The starting design was a nanobody of 113 residues, modelled against a glycosyl transferase from Rhodobacterales, or possibly one domain of it. All structures and outcomes described here were computed, and none was measured in an experiment.

Target: MPKIAYILLCHEDPDAIIEQAQYLTQSGDYIAIHFDKRSSDSAYRKIRSALVGMPNAALCQKRVKCAWGGWSLVQATLNTLRTGLAAFPSAVFHA

Starting nanobody: QVQLQESGGGLVQPGGSLRLSCAASGTLSDDSRLGWYRQAPGKERELVASIKGLVYTDYAESVEGRFTISRDNVKNTLYLQMNSLKPEDTAMYYCRDWTRNSWGQGTQVTVSS

Computed backbone of the complex, before any changes:
Amino acid sequence: MPKIAYILLCHEDPDAIIEQAQYLTQSGDYIAIHFDKRSSDSAYRKIRSALVGMPNAALCQKRVKCAWGGWSLVQATLNTLRTGLAAFPSAVFHA
Amino acid sequence: QVQLQESGGGLVQPGGSLRLSCAASGTLSDDSRLGWYRQAPGKERELVASIKGLVYTDYAESVEGRFTISRDNVKNTLYLQMNSLKPEDTAMYYCRDWTRNSWGQGTQVTVSS
Repeated sequence: MPKIAYILLCHEDPDAIIEQAQYLTQSGDYIAIHFDKRSSDSAYRKIRSALVGMPNAALCQKRVKCAWGGWSLVQATLNTLRTGLAAFPSAVFHA
Repeated sequence: QVQLQESGGGLVQPGGSLRLSCAASGTLSDDSRLGWYRQAPGKERELVASIKGLVYTDYAESVEGRFTISRDNVKNTLYLQMNSLKPEDTAMYYCRDWTRNSWGQGTQVTVSS
């Protein structure tokens, strides 16, 4: 079975994000995560510290300030997809 | 079948540099998830840097800006360039291949004040 790579665009609640990453990757699937640039730097660092040691998780480092209905959501999605492709080249992505 | 062997550790003065190598006995695939860990006396083993795939790298906050992880697929070797070394970087350093759940035997880095 091909492994699935999930794309997650997030802006709040670092603990919930870390739990979701742990849950989805325990089955052997992959996750790539974008955390909104407007969000707390301390929350970002918490997520980063947890994910750096998770082999099937990748945090997008080119963060975007997201606005609804604008190009920024497309850019965030593309940046996160590039992160997932770089980290997990064999994965099958779900959009 | 895949064995990991670290080298390049040693004694260095604060502010100095070392480059660690981790040679794999087999092919490191493009999908490999690889990392460097360290363990100081009396502390738990901690992740220092990771590389996932060929190019996705990230670091523990304590070493960001000073350490660089890289890999060479032709040589099947993982590297850790350590610059601006501090006494608190003193530890046994281990490479890990998460994909194969393999560890190296470790190489000692000692930063003397």

Residues are numbered sequentially along each chain, without an antibody numbering scheme. The nanobody's CDR2 lay across the middle of the site. Its K52 donated hydrogen bonds to the backbone of target L51, M54 and A57, while its Y56 rested between a target strand and helix. On one flank, binder D58, E61 and E64 formed salt bridges with the target's helical R45 and R48. Elsewhere, CDR1 reached the target loops holding P55 and S90, and W98 of CDR3 covered target G53 and P55. Every substitution was made in the binder and judged against the baseline, the best design up to that round.

Round 1 changed D to A at position 58, in CDR2. Binding was expected to be weaker than the baseline's. The aspartate had lain against target V52 and R48, forming a salt bridge with the arginine. Alanine kept only the V52 contact, suggesting that a negative charge beside R48 was useful.

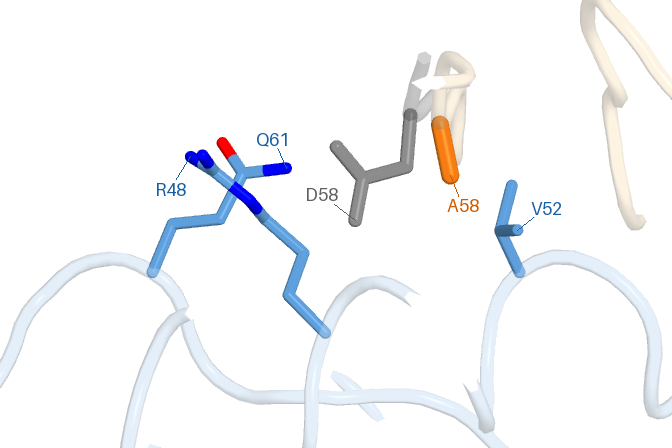
D to A at position 58 near target R48, V52 and Q61, with the old side chain gray, the new one orange and target residues blue. Each close-up shows one of several predicted models, with close polar atoms joined by dashes; the text goes by what most predictions agree on, which may be fewer bonds.

Round 2 changed D to R at position 30, in CDR1. Modelled with the target, this variant seemed a stronger binder. Aspartate had only grazed target P89, whereas arginine settled against it, perhaps because its longer aliphatic stem could reach the proline ring. This design became the baseline.

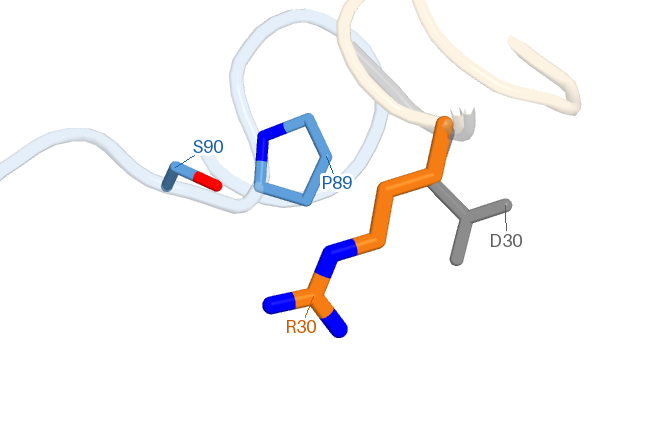
D to R at position 30, beside target P89 and S90.

Round 3 combined S to T at position 50 with T to L at position 57, both in CDR2. The pair was a predicted setback. Serine's hydrogen bond to the backbone of target V52 disappeared, as did the bond from binder K52 to target L51. Position 57 still bonded to target Q61 through its backbone. Crowding by threonine's extra methyl group was possible, though neither substitution was tested alone.

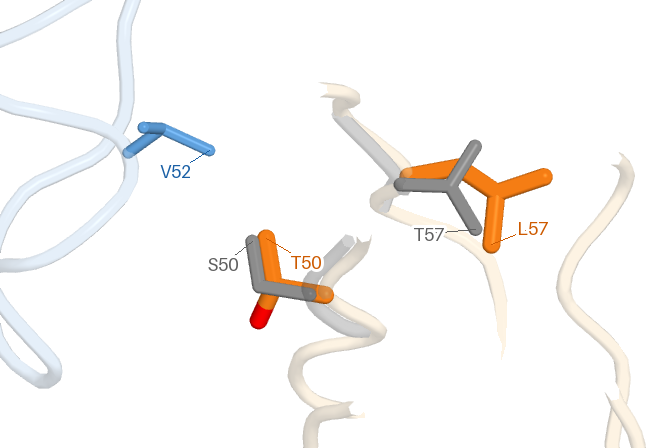
S to T at position 50 and T to L at position 57, with target V52.

Round 4 made D to L at position 31 and R to Y at position 33, in CDR1. Expected binding fell far below the baseline's. Leucine touched target P89 but could not reproduce aspartate's hydrogen bonds to S90. Arginine had contacted target P55 and F88 and bonded to N56; tyrosine kept P55 and bonded to the V52 backbone instead. The new contacts apparently did not repay the losses.

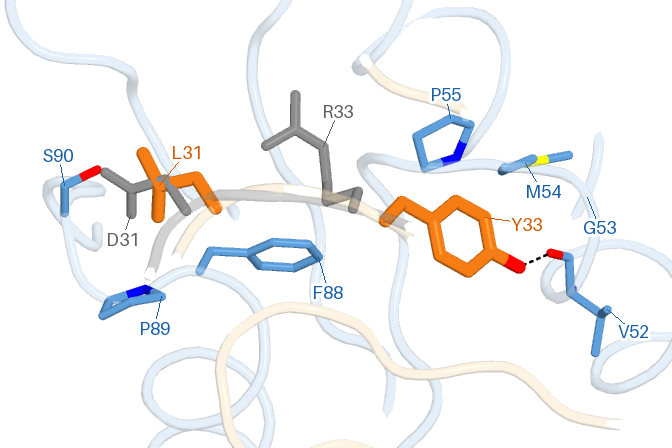
D to L at position 31 and R to Y at position 33, near target V52, P55, P89 and S90.

Round 5 paired R to S at position 30 with R to N at position 33. The modelled complex pointed to a much weaker binder. Serine scarcely reached target P89, and asparagine retained only P55. Binder D31 also lost its bond to the target S90 backbone, so shortening both side chains may have loosened CDR1 as a whole.

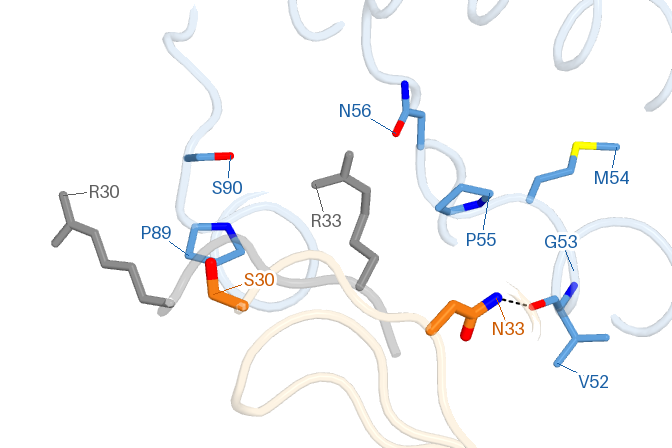
R to S at position 30 and R to N at position 33, near target P55, N56 and P89.

Round 6 introduced D to S at position 31 and R to F at position 33. This was predicted to be a large setback. Serine, although polar, did not preserve the hydrogen bonds to target S90. Phenylalanine lay against target G53 and P55, while binder W98 lost touch with that glycine, perhaps displaced by the new ring.

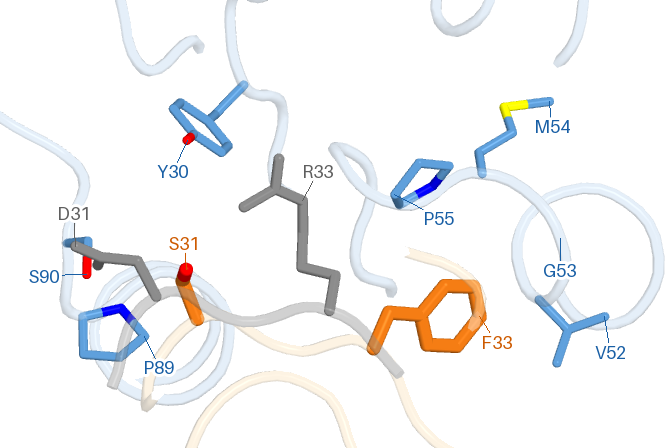
D to S at position 31 and R to F at position 33, near target G53, P55 and S90.

Round 7 changed R to K at position 33 and Y to L at position 56, in CDR2. Far weaker binding than the baseline's was expected. The variant could not be placed reliably on the target, so its contacts were unknown. The missing tyrosine had spanned target A58, L59, T83, A86 and A87, making its removal a plausible cause.

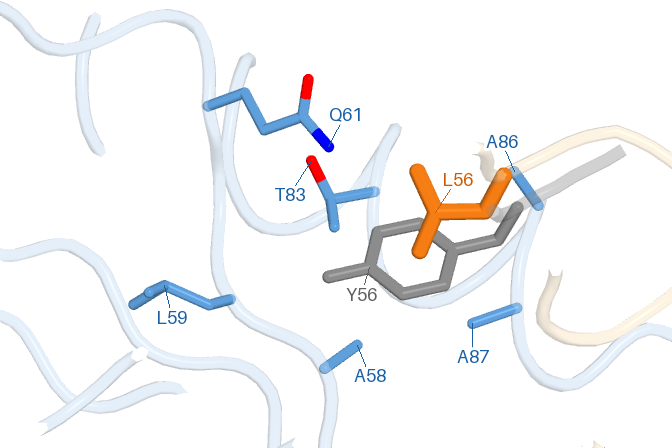
Y to L at position 56, with target A58, L59, T83, A86 and A87.

Round 8 combined R to A at position 33 with D to N at position 58. In the model, this seemed a much weaker binder. Alanine kept only target P55. Asparagine still lay against target R48 but had no charge for a salt bridge, and binder E64 lost its bridge to R48 too. As in round 1, neutralizing position 58 appeared costly, though here two substitutions shared the result.

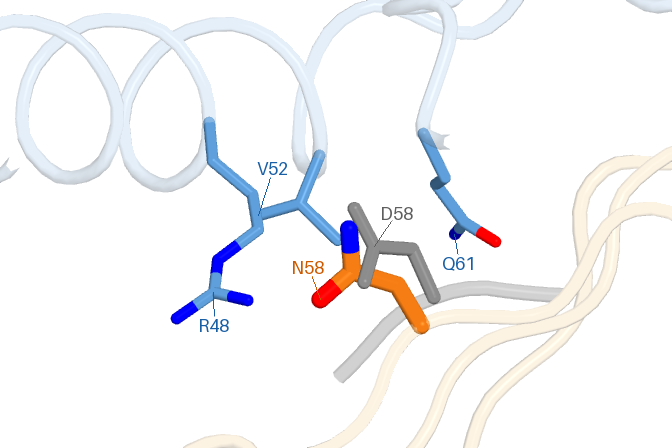
D to N at position 58, near target R48, V52 and Q61.

Round 9 paired R to A at position 33 with Y to V at position 56. The prediction was a severe setback. Alanine again touched just target P55. Valine reached the helix at target A86 and A87 but lost T83, the strand at A58 and L59, and tyrosine's hydrogen bond to the L59 backbone. It was probably too short to span the site.

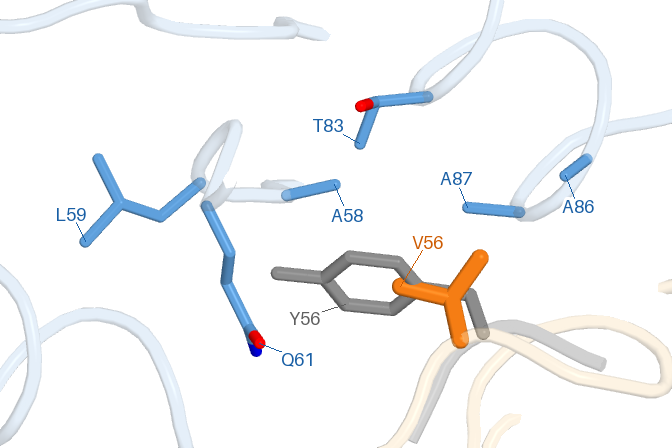
Y to V at position 56, with target A58, L59, T83, A86 and A87.

Round 10 made R to L at position 30 and D to Y at position 31. Binding was expected to be much weaker than the baseline's. No dependable arrangement of the complex emerged. Both residues that had held target P89 and S90 were gone, but their separate contributions could not be judged.

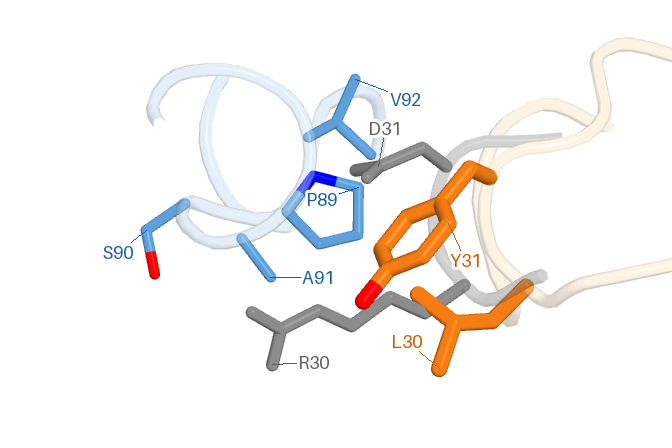
R to L at position 30 and D to Y at position 31, beside target P89 and S90.

Round 11 changed L to M at position 54, in CDR2. As modelled, the variant seemed no different as a binder, and the baseline was kept. Both side chains merely brushed target A86, so exchanging one hydrophobic group for another presumably altered little.

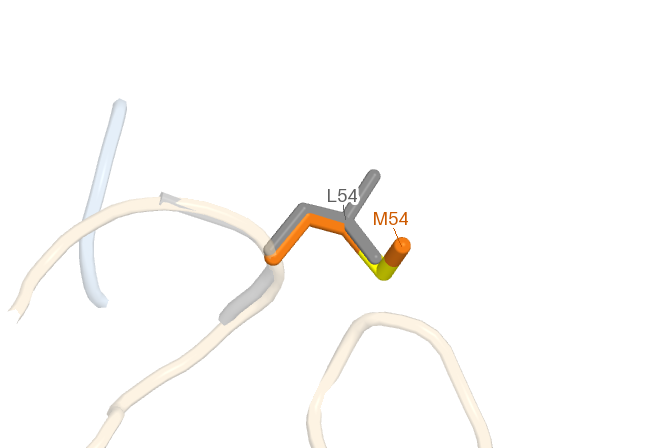
L to M at position 54, with no target residue near enough to be drawn.

Round 12 changed R to L at position 33 alone. It was a predicted setback. Leucine kept the contact with target P55 but lost F88 and the hydrogen bond to N56. A branched hydrophobic group apparently suited this spot less well than arginine, although the contacts could not separate lost interactions from awkward shape.

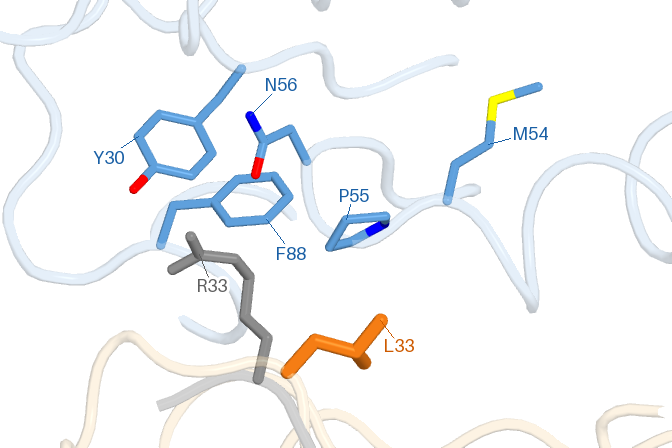
R to L at position 33, near target P55, N56 and F88.

Round 13 made G to N at position 53 and Y to W at position 59, in CDR2. Expected binding was far below the baseline's. Glycine's backbone bond to target A87 gave way to an asparagine bond to the A86 backbone, and tryptophan leaned on target R48, which tyrosine had hardly met. Meanwhile, binder R30, D31 and K52 each lost an interaction. The added bulk at either position may have shifted the loops.

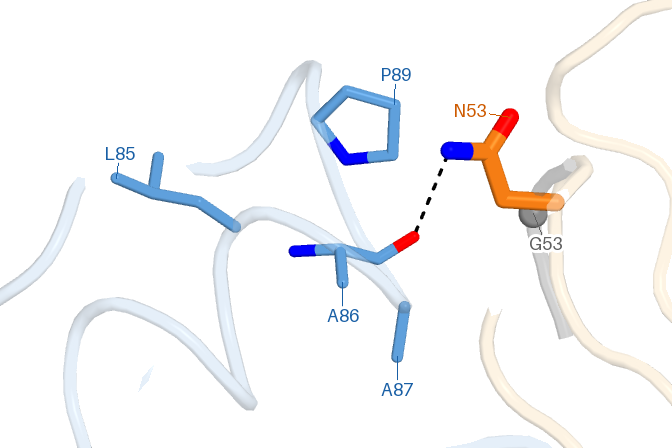
G to N at position 53, near target A86, A87 and P89.

Round 14 changed S to L at position 50. The modelled variant seemed a far weaker binder. Leucine pressed against target V52 in place of serine's hydrogen bond, and farther away binder E61 lost its salt bridge to target R45. Together with round 3, this suggested little room at position 50, where a larger group could push neighboring contacts apart.

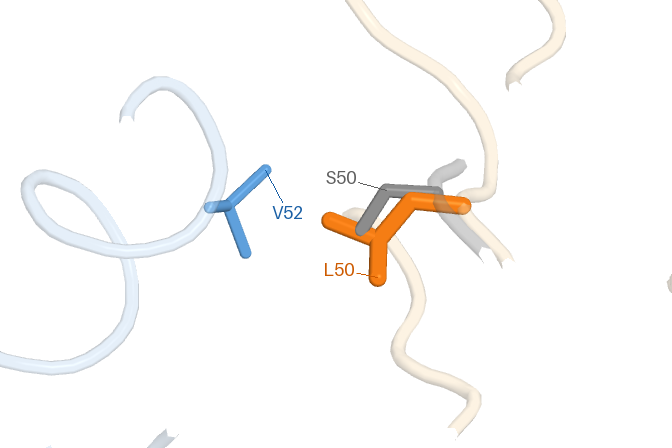
S to L at position 50, facing target V52.

Round 15 combined R to S at position 30 with W to Y at position 98, in CDR3. A large setback was predicted. The variant's placement was too uncertain for contacts to be read. Tryptophan's broad ring had covered target G53 and P55 and may have been hard to replace, but the loss of arginine beside target P89 could also have mattered.

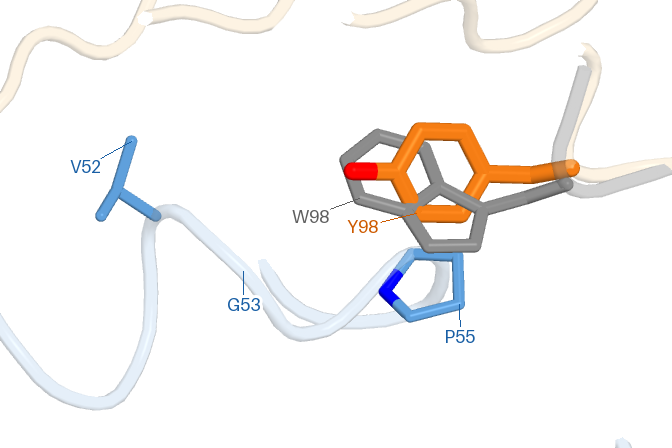
W to Y at position 98, laid onto the earlier design's pose, with target V52, G53 and P55.

Round 16 paired R to A at position 33 with Y to K at position 59. Binding was expected to be stronger than the baseline's. Alanine retained only target P55, and lysine, like tyrosine, only skimmed target R48 and V52, so the contacts did not explain the gain. The result did show that arginine was dispensable in this setting, hinting that positions 58 and 56 had driven the losses in rounds 8 and 9. Both substitutions entered the baseline.

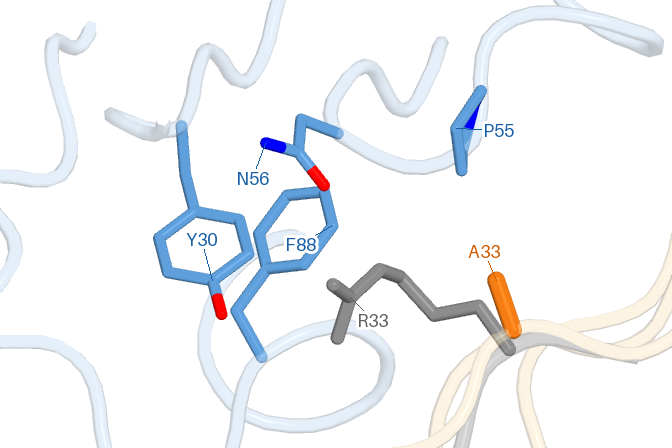
R to A at position 33, near target P55, N56 and F88.

Round 17 made S to A at position 50 and V to T at position 55, in CDR2. The modelled complex indicated a stronger binder. Alanine gave up serine's hydrogen bond to the target V52 backbone, but binder K52 gained one there. Threonine touched target A86 more lightly than valine had. Small size may therefore have mattered more than a hydroxyl at position 50, though neither substitution could be credited alone. Both were carried forward.

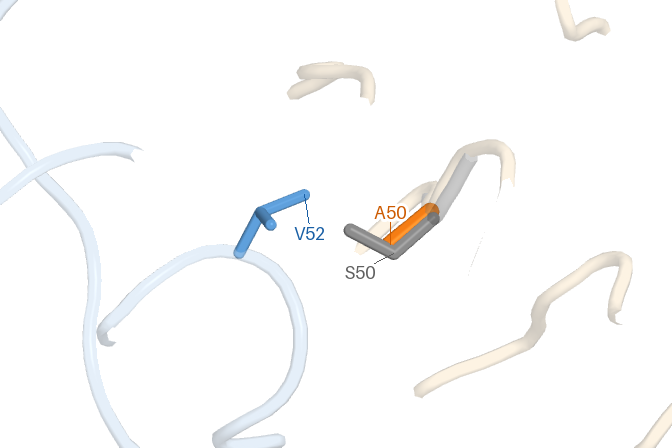
S to A at position 50, facing target V52.

Round 18 changed T to G at position 55. This was a predicted setback. Neither residue made much contact with target A86, and binder L54 actually gained contacts with target A86 and P89. The interface thus offered no clear explanation, although glycine may have made the loop too flexible.

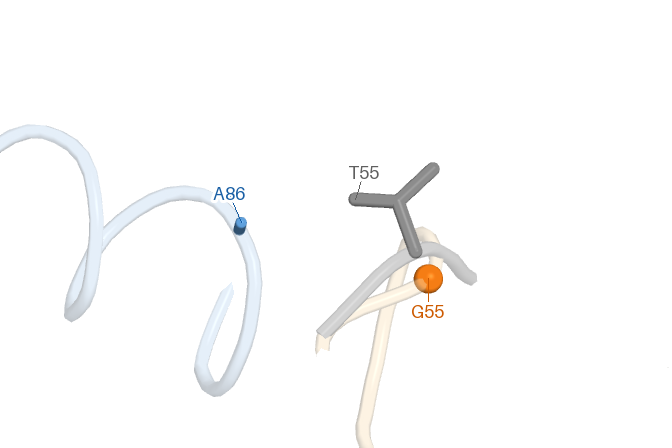
T to G at position 55, near target A86.

Round 19 changed Y to I at position 56 alone. Expected binding was far weaker than the baseline's. Isoleucine kept the target helix at T83, A86 and A87 but lost A58 and L59, including the backbone hydrogen bond. Binder K52 also lost contact with target P55 and A87. In line with the leucine and valine variants, an aliphatic side chain apparently could not match tyrosine's reach and hydroxyl.

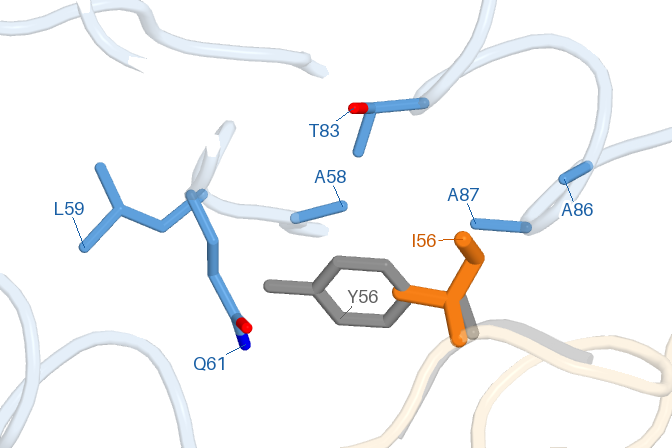
Y to I at position 56, with target A58, L59, T83, A86 and A87.

The best design overall came from round 17 and carried R30, A33, A50, T55 and K59. It was predicted to bind far better than the starting design, with a confidently modelled interface.

Final nanobody: QVQLQESGGGLVQPGGSLRLSCAASGTLSRDSALGWYRQAPGKERELVAAIKGLTYTDKAESVEGRFTISRDNVKNTLYLQMNSLKPEDTAMYYCRDWTRNSWGQGTQVTVSS

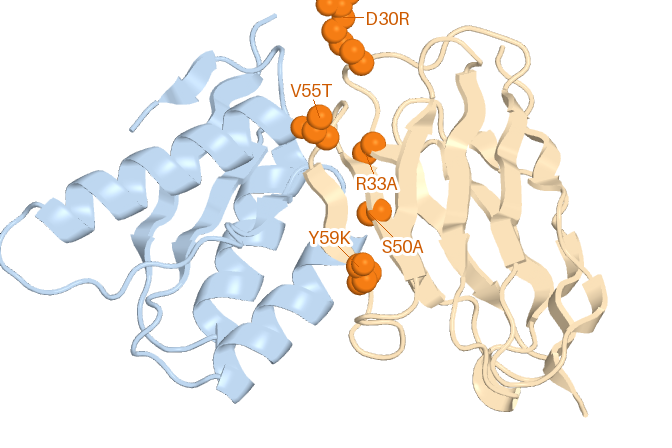
The whole final complex, with the target pale blue, the binder pale orange and side chains that differ from the start as orange spheres.

For this target, the predictions favor an interface centered on CDR2: tyrosine at binder position 56 to bridge the target's strand and helix, and an acidic residue at position 58 facing target R48. Binder K52, which bonded to the target backbone, and E61 and E64, which paired with target R45 and R48, also carried the modelled interface but were never varied. At the edge, the predictions favor arginine at position 30 against target P89. They also support keeping binder D31 for target S90, G53 for target A87 and W98 for target P55, although these were replaced only in pairs.

Binder position 50 appeared to need a small side chain, and position 33 accepted alanine when accompanied by K59. The predictions argue against bulk at position 50, a neutral residue at 58, an aliphatic residue at 56, leucine at 33 and glycine at 55. New contacts were seldom enough for a predicted gain when established ones were lost.